The starting design is an antibody Fv that sits across several loops and strands of its target, the protein with UniProt accession F1RD40 (possibly a single domain of it).

Target: FNISVQSGYEAISQELCVVTCLKDLTSVVDIKTSSRPAMIGSLTDGSTETFWESGDEDKNKTKSITISCVKGINASYVSVHVDNSRDIGNKVTSMIFLCGKAVEDLCRIKQIDLDSRHMGWVTSELPGGDHHVIKIELKGPENTLRVRQVKVLGWKEGESIKIAGQISASVAQQKNCEA

Starting design: VH: QVQLVQSGAEVKKPGASVKVSCKASGYTFTDYDINWVRQATGQGLEWMGWMNPYSGDTHYAQKFQGRVTMTRNTSISTAYMELSSLRSEDTAVYYCAREDWDYNYFDYWGQGTTVTVSS VL: QSVLTQPPSVSAAPGQKVTISCSGSSSNIGDNYVSWYQQLPGTAPKLLIYDNNKRPSGIPDRFSGSKSGTSATLGITGLQTGDEADYYCGTWDSSLSAGYVFGGGTKLTVL

The two are predicted to dock like this:
């Protein structure tokens, strides 16, 4: 990923620039799983010791996590934590990231393949623009799979836009990103 | 416009079989599972099973195992449910229903087919 | 003998509110999404609520759903005579004979 949050400036002397600070927006988005909605709290509790495990309600359908953003919420990244080294019978070996304005209008962004021992976060940058739905399709070799955390990073309109004095290579006055 | 149109009423004797059809239109037939649900007069809804039109895979409620067969013809976007060894208690209205792409709820229903089993 | 238990009937006057309960177990309502279906006299069922509490397009917001533990509830406010129908809850049951199950149904009468 090439996006950075910085306290410095692009080539604008004395002018205003906009430096966007990314915030954890996970608590203000709607998260839906394809099955076992009672376990959704394990995805957002900040712990990698808890998990959501897919259920047989999925049948032969693709297992997924769907994130919906209300107006004014701008997601920039989505991160998913899995632990194939612990979740031996519930591994996730592939993730497909999609986004769009609605569930019926999703476009595939990327696919990330994971080895059978992967442990940690898998992160996808989201394209700029007006998208309200992010979907993560999950694949693994077993009938069920586990995900241990989800995070959404981005900004809220009216909060996340900052104006920083533009000084190339300068840091001094310029810590507005912590808002 | 999503629509499910079922075949007409049937009268059968005990021991016979009935095959009900469900023609889908207004969507990609192979993308959504078809479920069959029946309702005896004055009674509640009873789920019979689902069929995946893409693969032909099925899953039947245990009560109907061995008597029900759910099939499809993808070239004419039509699902079928066949119930054999009919009994008087199989007298009911039989519905097909489209299952949502992602989740197990039935967003569109056929008009129902009345099957009467009497001697 | 329904896996999901609903009251057989409820009634209230036009303009009032009713609730319809649906009681199940951990293997069905506890673990899985609940839907509600409305069946007007002489018609096929129609989806009313999905994903525990969401409304399809065209369903007015006076219909609501909720779920707590192994029980689900359909709420209807501002009752109209056109709401007279049978109401069914439904969900996936993850027990040994996995499959979809409906409640026994609740007849709503608007007096």
């Amino acid at each position: 990923f090439n996006i950075s949050v910085q306290s410095g400036y692009e080539a604008i002397s004395q002018e205003l620039c906009v430096v966007t600070c990314l915030k954890d927006l996970t608590s203000v988005v709607d998260i839906k799983t394809s099955s076992r909605p009672a376990m959704i709290g394990s995805l957002t509790d900040g712990s990698t010791e808890t998990f959501w495990e897919s259920g047989d309600e999925d049948k032969n359908k693709t297992k997924s996590i769907t994130i919906s953003c209300v107006k004014g919420i701008n997601a920039s990244y989505v991160s998913v934590h899995v632990d194939n080294s612990r979740d031996i019978g519930n591994k996730v070996t592939s993730m497909i990231f999609l986004c769009g304005k609605a569930v019926e209008d999703l476009c595939r962004i990327k696919q990330i393949d994971l080895d059978s021992r992967h442990m940690g976060w898998v992160t996808s940058e989201l394209p700029g623009g007006d998208h309200h739905v992010i979907k993560i399709e999950l694949k693994g070799p077993e009938n069920t799979l586990r995900v241990r955390q989800v995070k959404v990073l981005g900004w809220k309109e009216g909060e996340s836009i900052k104006i920083a004095g533009q000084i190339s290579a300068s840091v001094a006055q310029q810590k507005n990103c912590e808002a | 416009q999503v629509q499910l149109v079922q075949s007409g009423a049937e009268v059968k004797k005990p021991g016979a079989s009935v095959k009900v059809s469900c023609k889908a239109s207004g969507y990609t037939f192979t993308d959504y599972d078809i479920n069959w649900v029946r309702q005896a007069t004055g009674q509640g809804l009873e789920w019979m099973g689902w069929m995946n039109p893409y693969s032909g895979d099925t899953h039947y409620a245990q009560k109907f195992q061995g008597r029900v067969t759910m099939t499809r013809n993808t070239s004419i976007s039509t699902a079928y449910m066949e119930l054999s060894s009919l009994r008087s208690e199989d007298t009911a209205v039989y519905y097909c229903a489209r299952e949502d792409w992602d989740y197990n709820y039935f967003d569109y229903w056929g008009q129902g087919t009345t099957v009467t089993v009497s001697s | 003998q329904s896996v999901l238990t609903q009251p057989p009937s409820v009634s209230a006057a036009p303009g009032q509110k009713v609730t319809i309960s649906c009681s199940g177990s951990s293997s069905n309502i506890g673990d899985n999404y609940v839907s509600w279906y409305q069946q007007l006299p002489g018609t096929a069922p129609k989806l009313l609520i999905y994903d525990n509490n969401k409304r399809p397009s065209g369903i007015p917001d006076r219909f609501s759903g909720s779920k707590s533990g192994t029980s689900a509830t359909l709420g209807i406010t501002g009752l109209q005579t056109g709401d007279e129908a049978d109401y069914y809850c439904g969900t996936w049951d993850s027990s040994l004979s996995a499959g979809y199950v409906f409640g026994g149904g609740t007849k709503l009468t608007v007096l």

Numbering is sequential along each chain. Heavy Asp33, Glu99 and Asp102 form salt bridges to a group of target lysines: Lys59, Lys61 and Lys135. Heavy Trp50 and light Trp92 rest against target Lys59, while light-chain loops cover the acidic target pair Asp56 and Glu57. All structures and outcomes here are computed predictions, untested by experiment.

## Design 1

Heavy H59Y+D100G+Y103F replaces Asp100 and Tyr103, whose backbones hydrogen-bond to target Lys61. Tyr103 also touches target Ser34; His59 has no steady contact. The edits are predicted to diminish binding. Phe103 lies against Ser34 and Lys61, but both hydrogen bonds disappear, as does heavy Asp102's bridge to target Lys135, suggesting that the loop shifts.

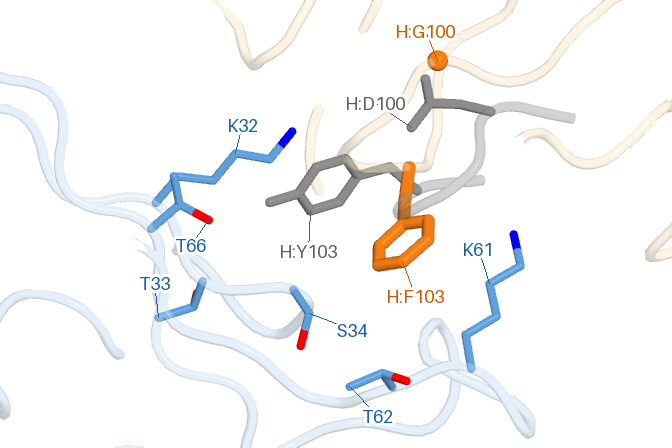
Heavy Y103F and D100G near target Ser34 and Lys61, with old side chains gray, new ones orange and target residues blue. In every panel, a dashed line is a polar contact in that particular model; the discussion ignores those that don't recur across predictions.

## Design 2

Heavy H59Y+D100G comes with light G99H; of the old residues, only Asp100 holds the target. The modelled interaction gets far weaker, and no reliable pose emerges. The histidine may crowd a space suited to light Gly99, though no contacts confirm this.

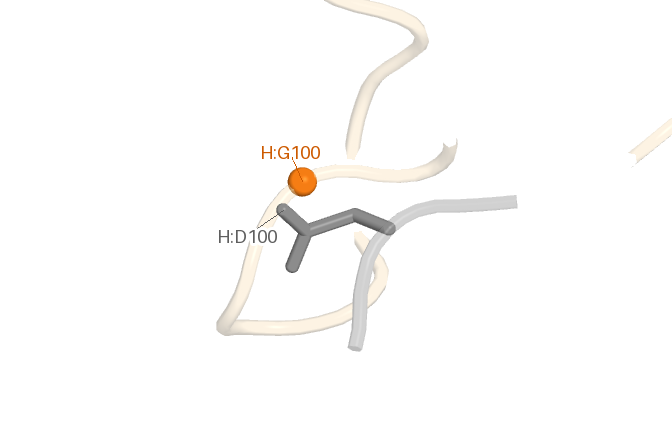
Heavy D100G, with no target residue near enough to draw.

## Design 3

Heavy D57S+H59Y+D100A removes two aspartates: Asp57 grazes target Asn60, and Asp100 bonds to target Lys61. The combination is predicted to be deleterious. Ser57 still grazes Asn60, but Ala100 makes no steady contact. Heavy Asp33 switches from target Lys59 to Lys61 and heavy Asp102 loses its bridge, so poorer charge pairing may be responsible.

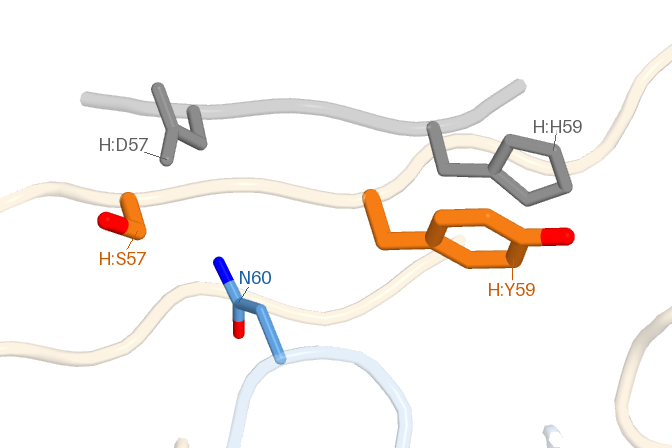
Heavy D57S and H59Y with target Asn60.

## Design 4

Heavy H59Y+D100G+Y105F again replaces Asp100, the partner of target Lys61, along with two residues lacking steady contacts. It is predicted to stabilize the complex slightly and becomes the parent sequence, the base for further edits. Phe105 brushes target Lys32, heavy Asp33 gains a bridge to Lys61, and heavy Trp101 hydrogen-bonds to the backbone of target Val103. These gains may outweigh the lost backbone bonds to Lys61, but no single edit can be credited.

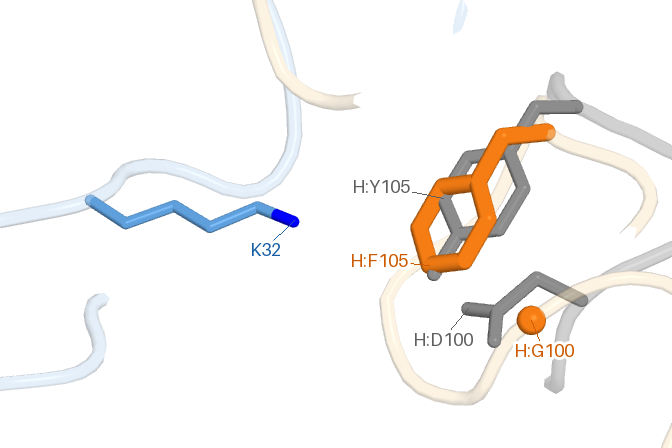
Heavy D100G and Y105F with target Lys32.

## Design 5

Heavy D57Y+F105Y and light A98T alter residues that only skim target Asn60, Lys32 and Asp56, respectively. The set is predicted to be neutral, and the parent sequence stays. Tyr57 and Thr98 remain marginal and Tyr105 has no steady contact, which may explain the indifference.

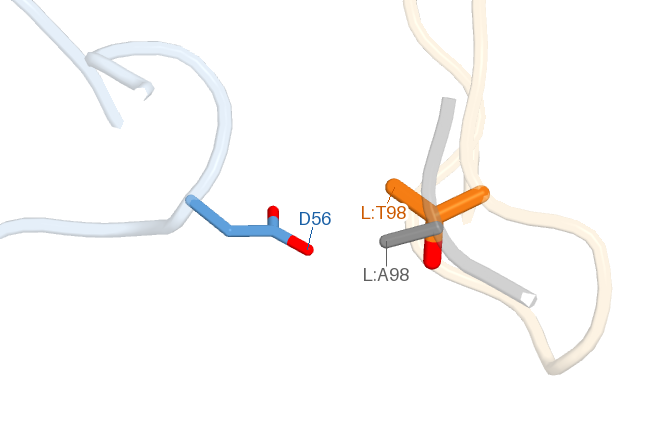
Light A98T beside target Asp56.

## Design 6

In heavy D33Q+D102W+N104P, the outgoing aspartates bridge to target Lys61 and Lys135, and Asn104 hydrogen-bonds to target Glu57 and Lys59. These edits are predicted to destabilize the complex severely. The antibody cannot be placed with confidence; removing two negative charges that face lysines is a plausible cause.

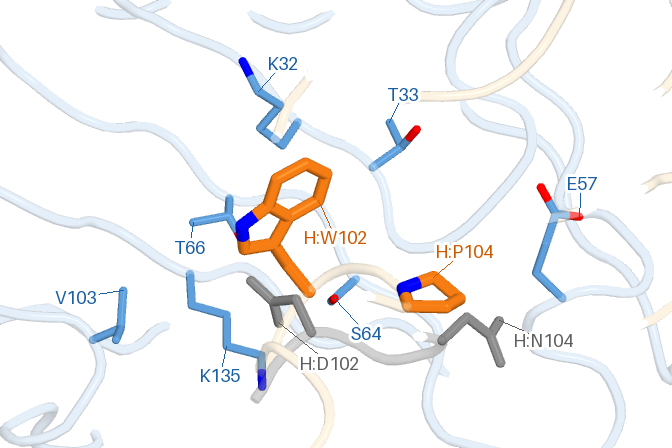
Heavy D102W and N104P with target Lys32, Glu57 and Lys135.

## Design 7

Heavy N104H+F105W joins light N32K+S35Y+Y100V. Both asparagines touch target Glu57, Phe105 brushes target Lys32, and the other two lack steady contacts. The modelled interaction gets stronger, making this the parent sequence. Light Lys32 bridges to both target Asp56 and Glu57. It lies near the like charge of target Arg36, but light Asp31 now pairs with that arginine. Heavy His104 stays against Glu57 without the former hydrogen bonds. Better charge matching probably contributes, although the five edits are not separated.

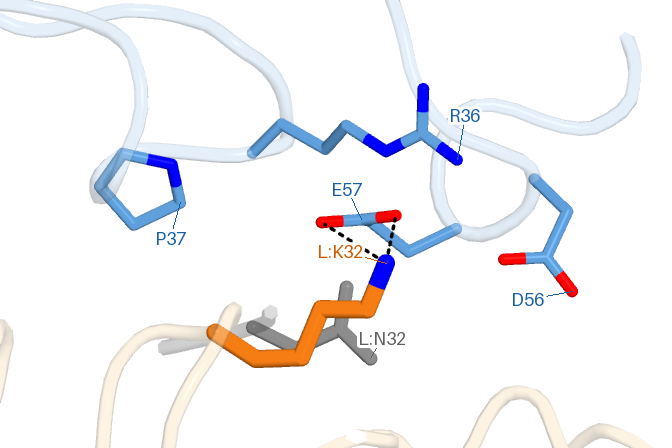
Light N32K among target Arg36, Asp56 and Glu57.

## Design 8

Heavy W50D+W101M and light K32F+Y33V change four contact residues. On the target, Trp50 meets Lys59; Trp101 meets Thr66, Val103 and Lys135; light Lys32 holds the acidic pair; and Tyr33 covers Lys32 and Pro37. The design is predicted to diminish binding sharply. Asp50 gains a bridge to Lys59, but Phe32 cannot pair with the acids, Met101 merely grazes target Lys61, and Val33 keeps only Pro37. The new bridge apparently cannot repay the lost packing and charge pairs.

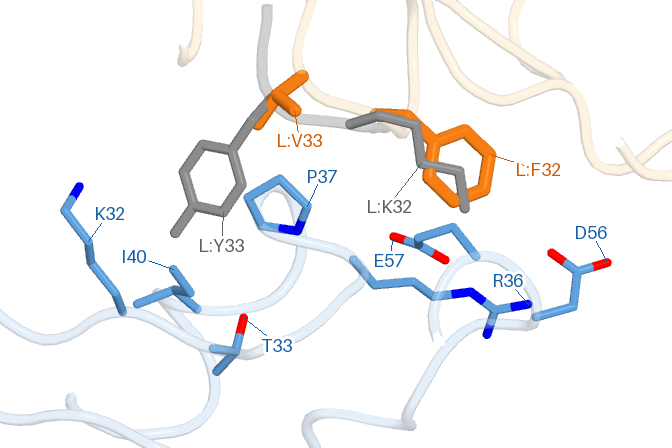
Light K32F and Y33V with target Lys32, Pro37, Asp56 and Glu57.

## Design 9

Heavy N35H+H104P+W105Y accompanies light Y35H. His104 rests on target Glu57 and Trp105 skims target Lys32, while neither position 35 has a steady contact. The result is predicted to be slightly beneficial and becomes the parent sequence. Pro104 and Tyr105 keep the same partners, so the contacts do not explain the gain. Proline is evidently tolerated here, which casts more suspicion on the aspartate losses in design 6.

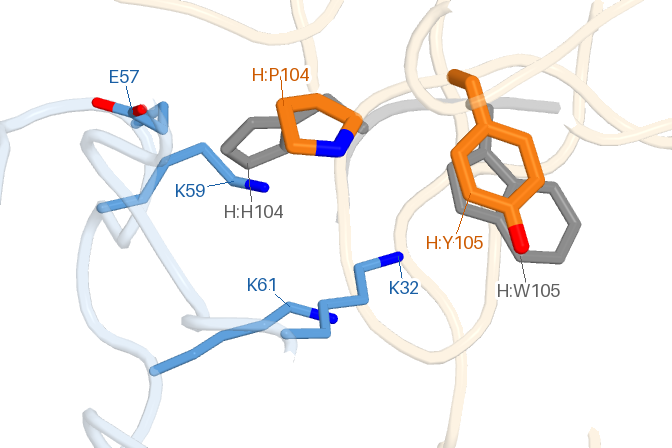
Heavy H104P and W105Y with target Lys32 and Glu57.

## Design 10

Heavy W101P+D102Q and light S94N replace a ring lying on target Val103, a salt bridge to target Lys32 and a hydrogen bond to target Asp56. The modelled interaction gets weaker. Pro101 has no steady contact, Gln102 touches Lys32 and Val103 without a charge pair, and Asn94 meets Asp56 without hydrogen bonding. Simple contact seems a poor substitute for the ring and polar bonds.

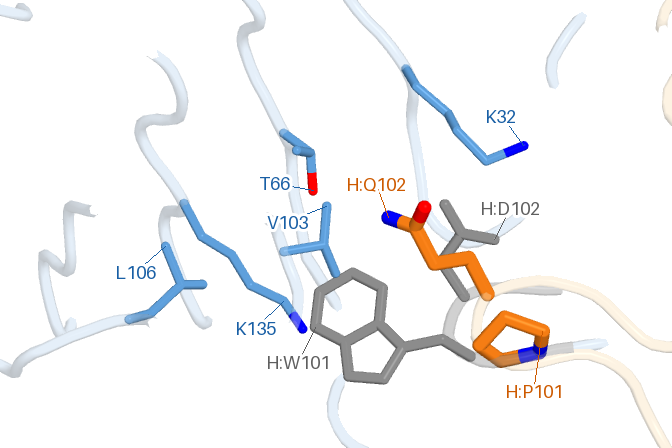
Heavy D102Q and W101P with target Lys32, Val103 and Lys135.

## Design 11

Heavy N52S+W101F changes Asn52, which has no steady partner, and Trp101, which lies on target Val103. The pair is predicted to boost binding and is carried into the parent sequence. Phe101 nestles among target Lys32, Thr66, Val103, Leu106 and Lys135, its backbone hydrogen-bonding to Lys32. Heavy Asp102 moves from Lys32 to target Ser64 and Lys135. The smaller ring probably fits better among these aliphatic groups, which include the lysine stems.

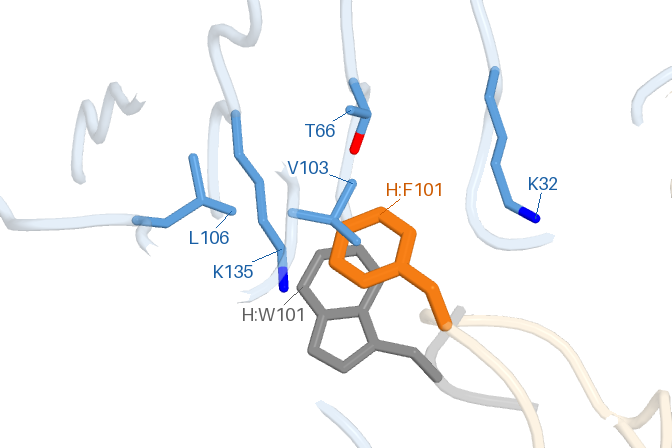
Heavy W101F among target Lys32, Thr66, Val103, Leu106 and Lys135.

## Design 12

Heavy D31S+S52N and light V100I involve no residue in steady contact with the target. The modelled interaction is essentially unchanged, and the parent sequence stands. Asn52 only brushes target Lys61, whose salt bridge passes from heavy Glu99 to heavy Asp33, perhaps an even trade.

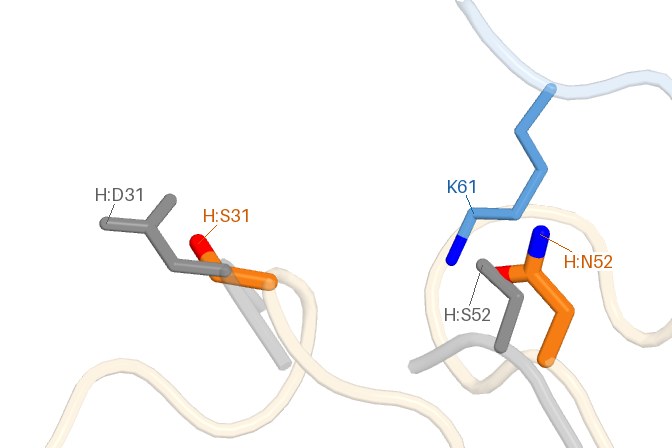
Heavy S52N and D31S with target Lys61.

## Design 13

Heavy D33W+W50Y alters two partners of target Lys59: Asp33 pairs with its charge, and Trp50 lies against it and target Asn60. The edits are predicted to be strongly deleterious, leaving no trustworthy pose. A bulky ring in place of the acid may both remove the bridge and crowd the site, though W50Y could share the blame.

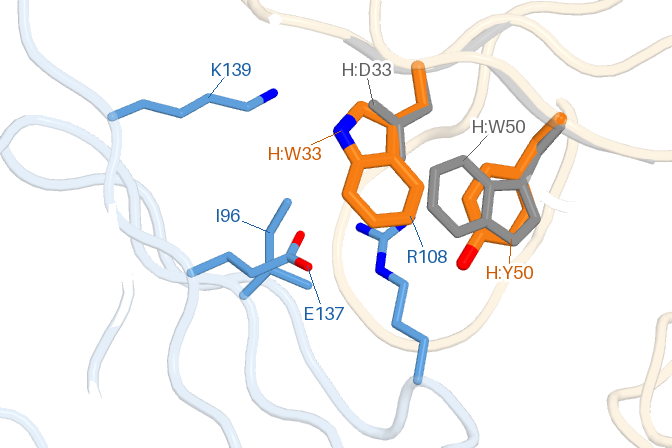
Heavy D33W and W50Y, with the old binder overlaid on the new pose, near target Ile96, Arg108, Glu137 and Lys139.

## Design 14

Heavy D31S+S52N+F101L changes two residues without steady contacts and the ring seated among target Thr66, Val103, Leu106 and the nearby lysines. It is predicted to destabilize the complex. Leu101 reaches only Val103, and heavy Asp102 loses target Ser64, although Asn52 bonds to target Asn60. Since the other two edits are tolerated in design 12, loss of the ring is the likely cause.

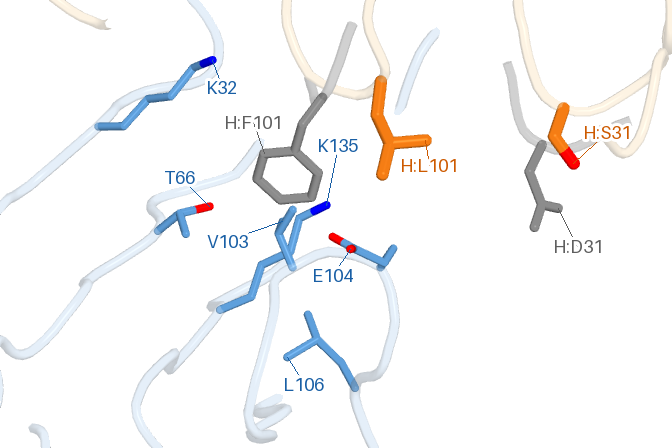
Heavy F101L and D31S with target Thr66, Val103, Leu106 and Lys135.

## Design 15

Heavy D31S+S52N is combined with light G90A, all at positions lacking steady contacts. The edits are predicted to be neutral and are not kept. Asn52 grazes target Lys61 and heavy Asp33 gains a bridge to it. This tolerance further suggests that heavy position 101 drives the outcomes of designs 11 and 14.

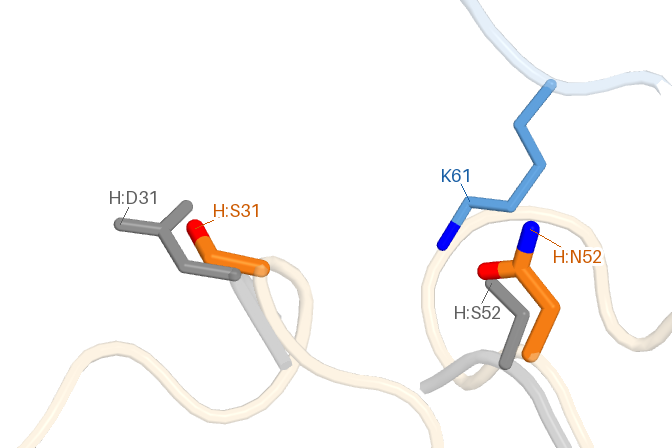
Heavy S52N and D31S shown with target Lys61.

## What the predictions favor

The best overall is design 11, which accumulates the edits of designs 4, 7, 9 and 11 and is predicted, with a confidently modelled interface, to bind far better than the start. Its net changes are heavy N35H+N52S+H59Y+D100G+W101F+N104P and light N32K+S35H+Y100V.

Final design: VH: QVQLVQSGAEVKKPGASVKVSCKASGYTFTDYDIHWVRQATGQGLEWMGWMSPYSGDTYYAQKFQGRVTMTRNTSISTAYMELSSLRSEDTAVYYCAREGFDYPYFDYWGQGTTVTVSS VL: QSVLTQPPSVSAAPGQKVTISCSGSSSNIGDKYVHWYQQLPGTAPKLLIYDNNKRPSGIPDRFSGSKSGTSATLGITGLQTGDEADYYCGTWDSSLSAGVVFGGGTKLTVL

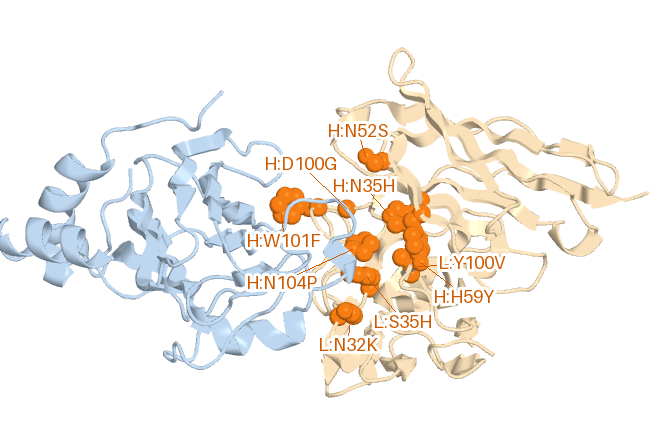
The whole final complex, target pale blue and binder pale orange, with side chains that differ from the start as orange spheres.

The predictions favor matching charge patch by patch. Acids at heavy 33, 99 and 102 serve target Lys59, Lys61 and Lys135, while light Asp31 and Asp51 meet target Arg36 and Lys32. Conversely, lysine at light 32 suits target Asp56 and Glu57, and light Lys54 pairs with target Asp30. Light Ser94 adds a hydrogen bond to Asp56.

Aromatic rings supply the packing. At heavy 101, phenylalanine appears to fit the patch around target Val103 and Leu106 best among the residues tried. Heavy Trp50 and Tyr103 and light Tyr33 and Trp92 cover the adjoining surface. Peripheral positions such as heavy 31, 52 and 105 appear permissive. The predictions argue against replacing the lysine-facing acids with neutral or bulky residues, trading interface rings for nonaromatic side chains and, more tentatively, enlarging light Gly99.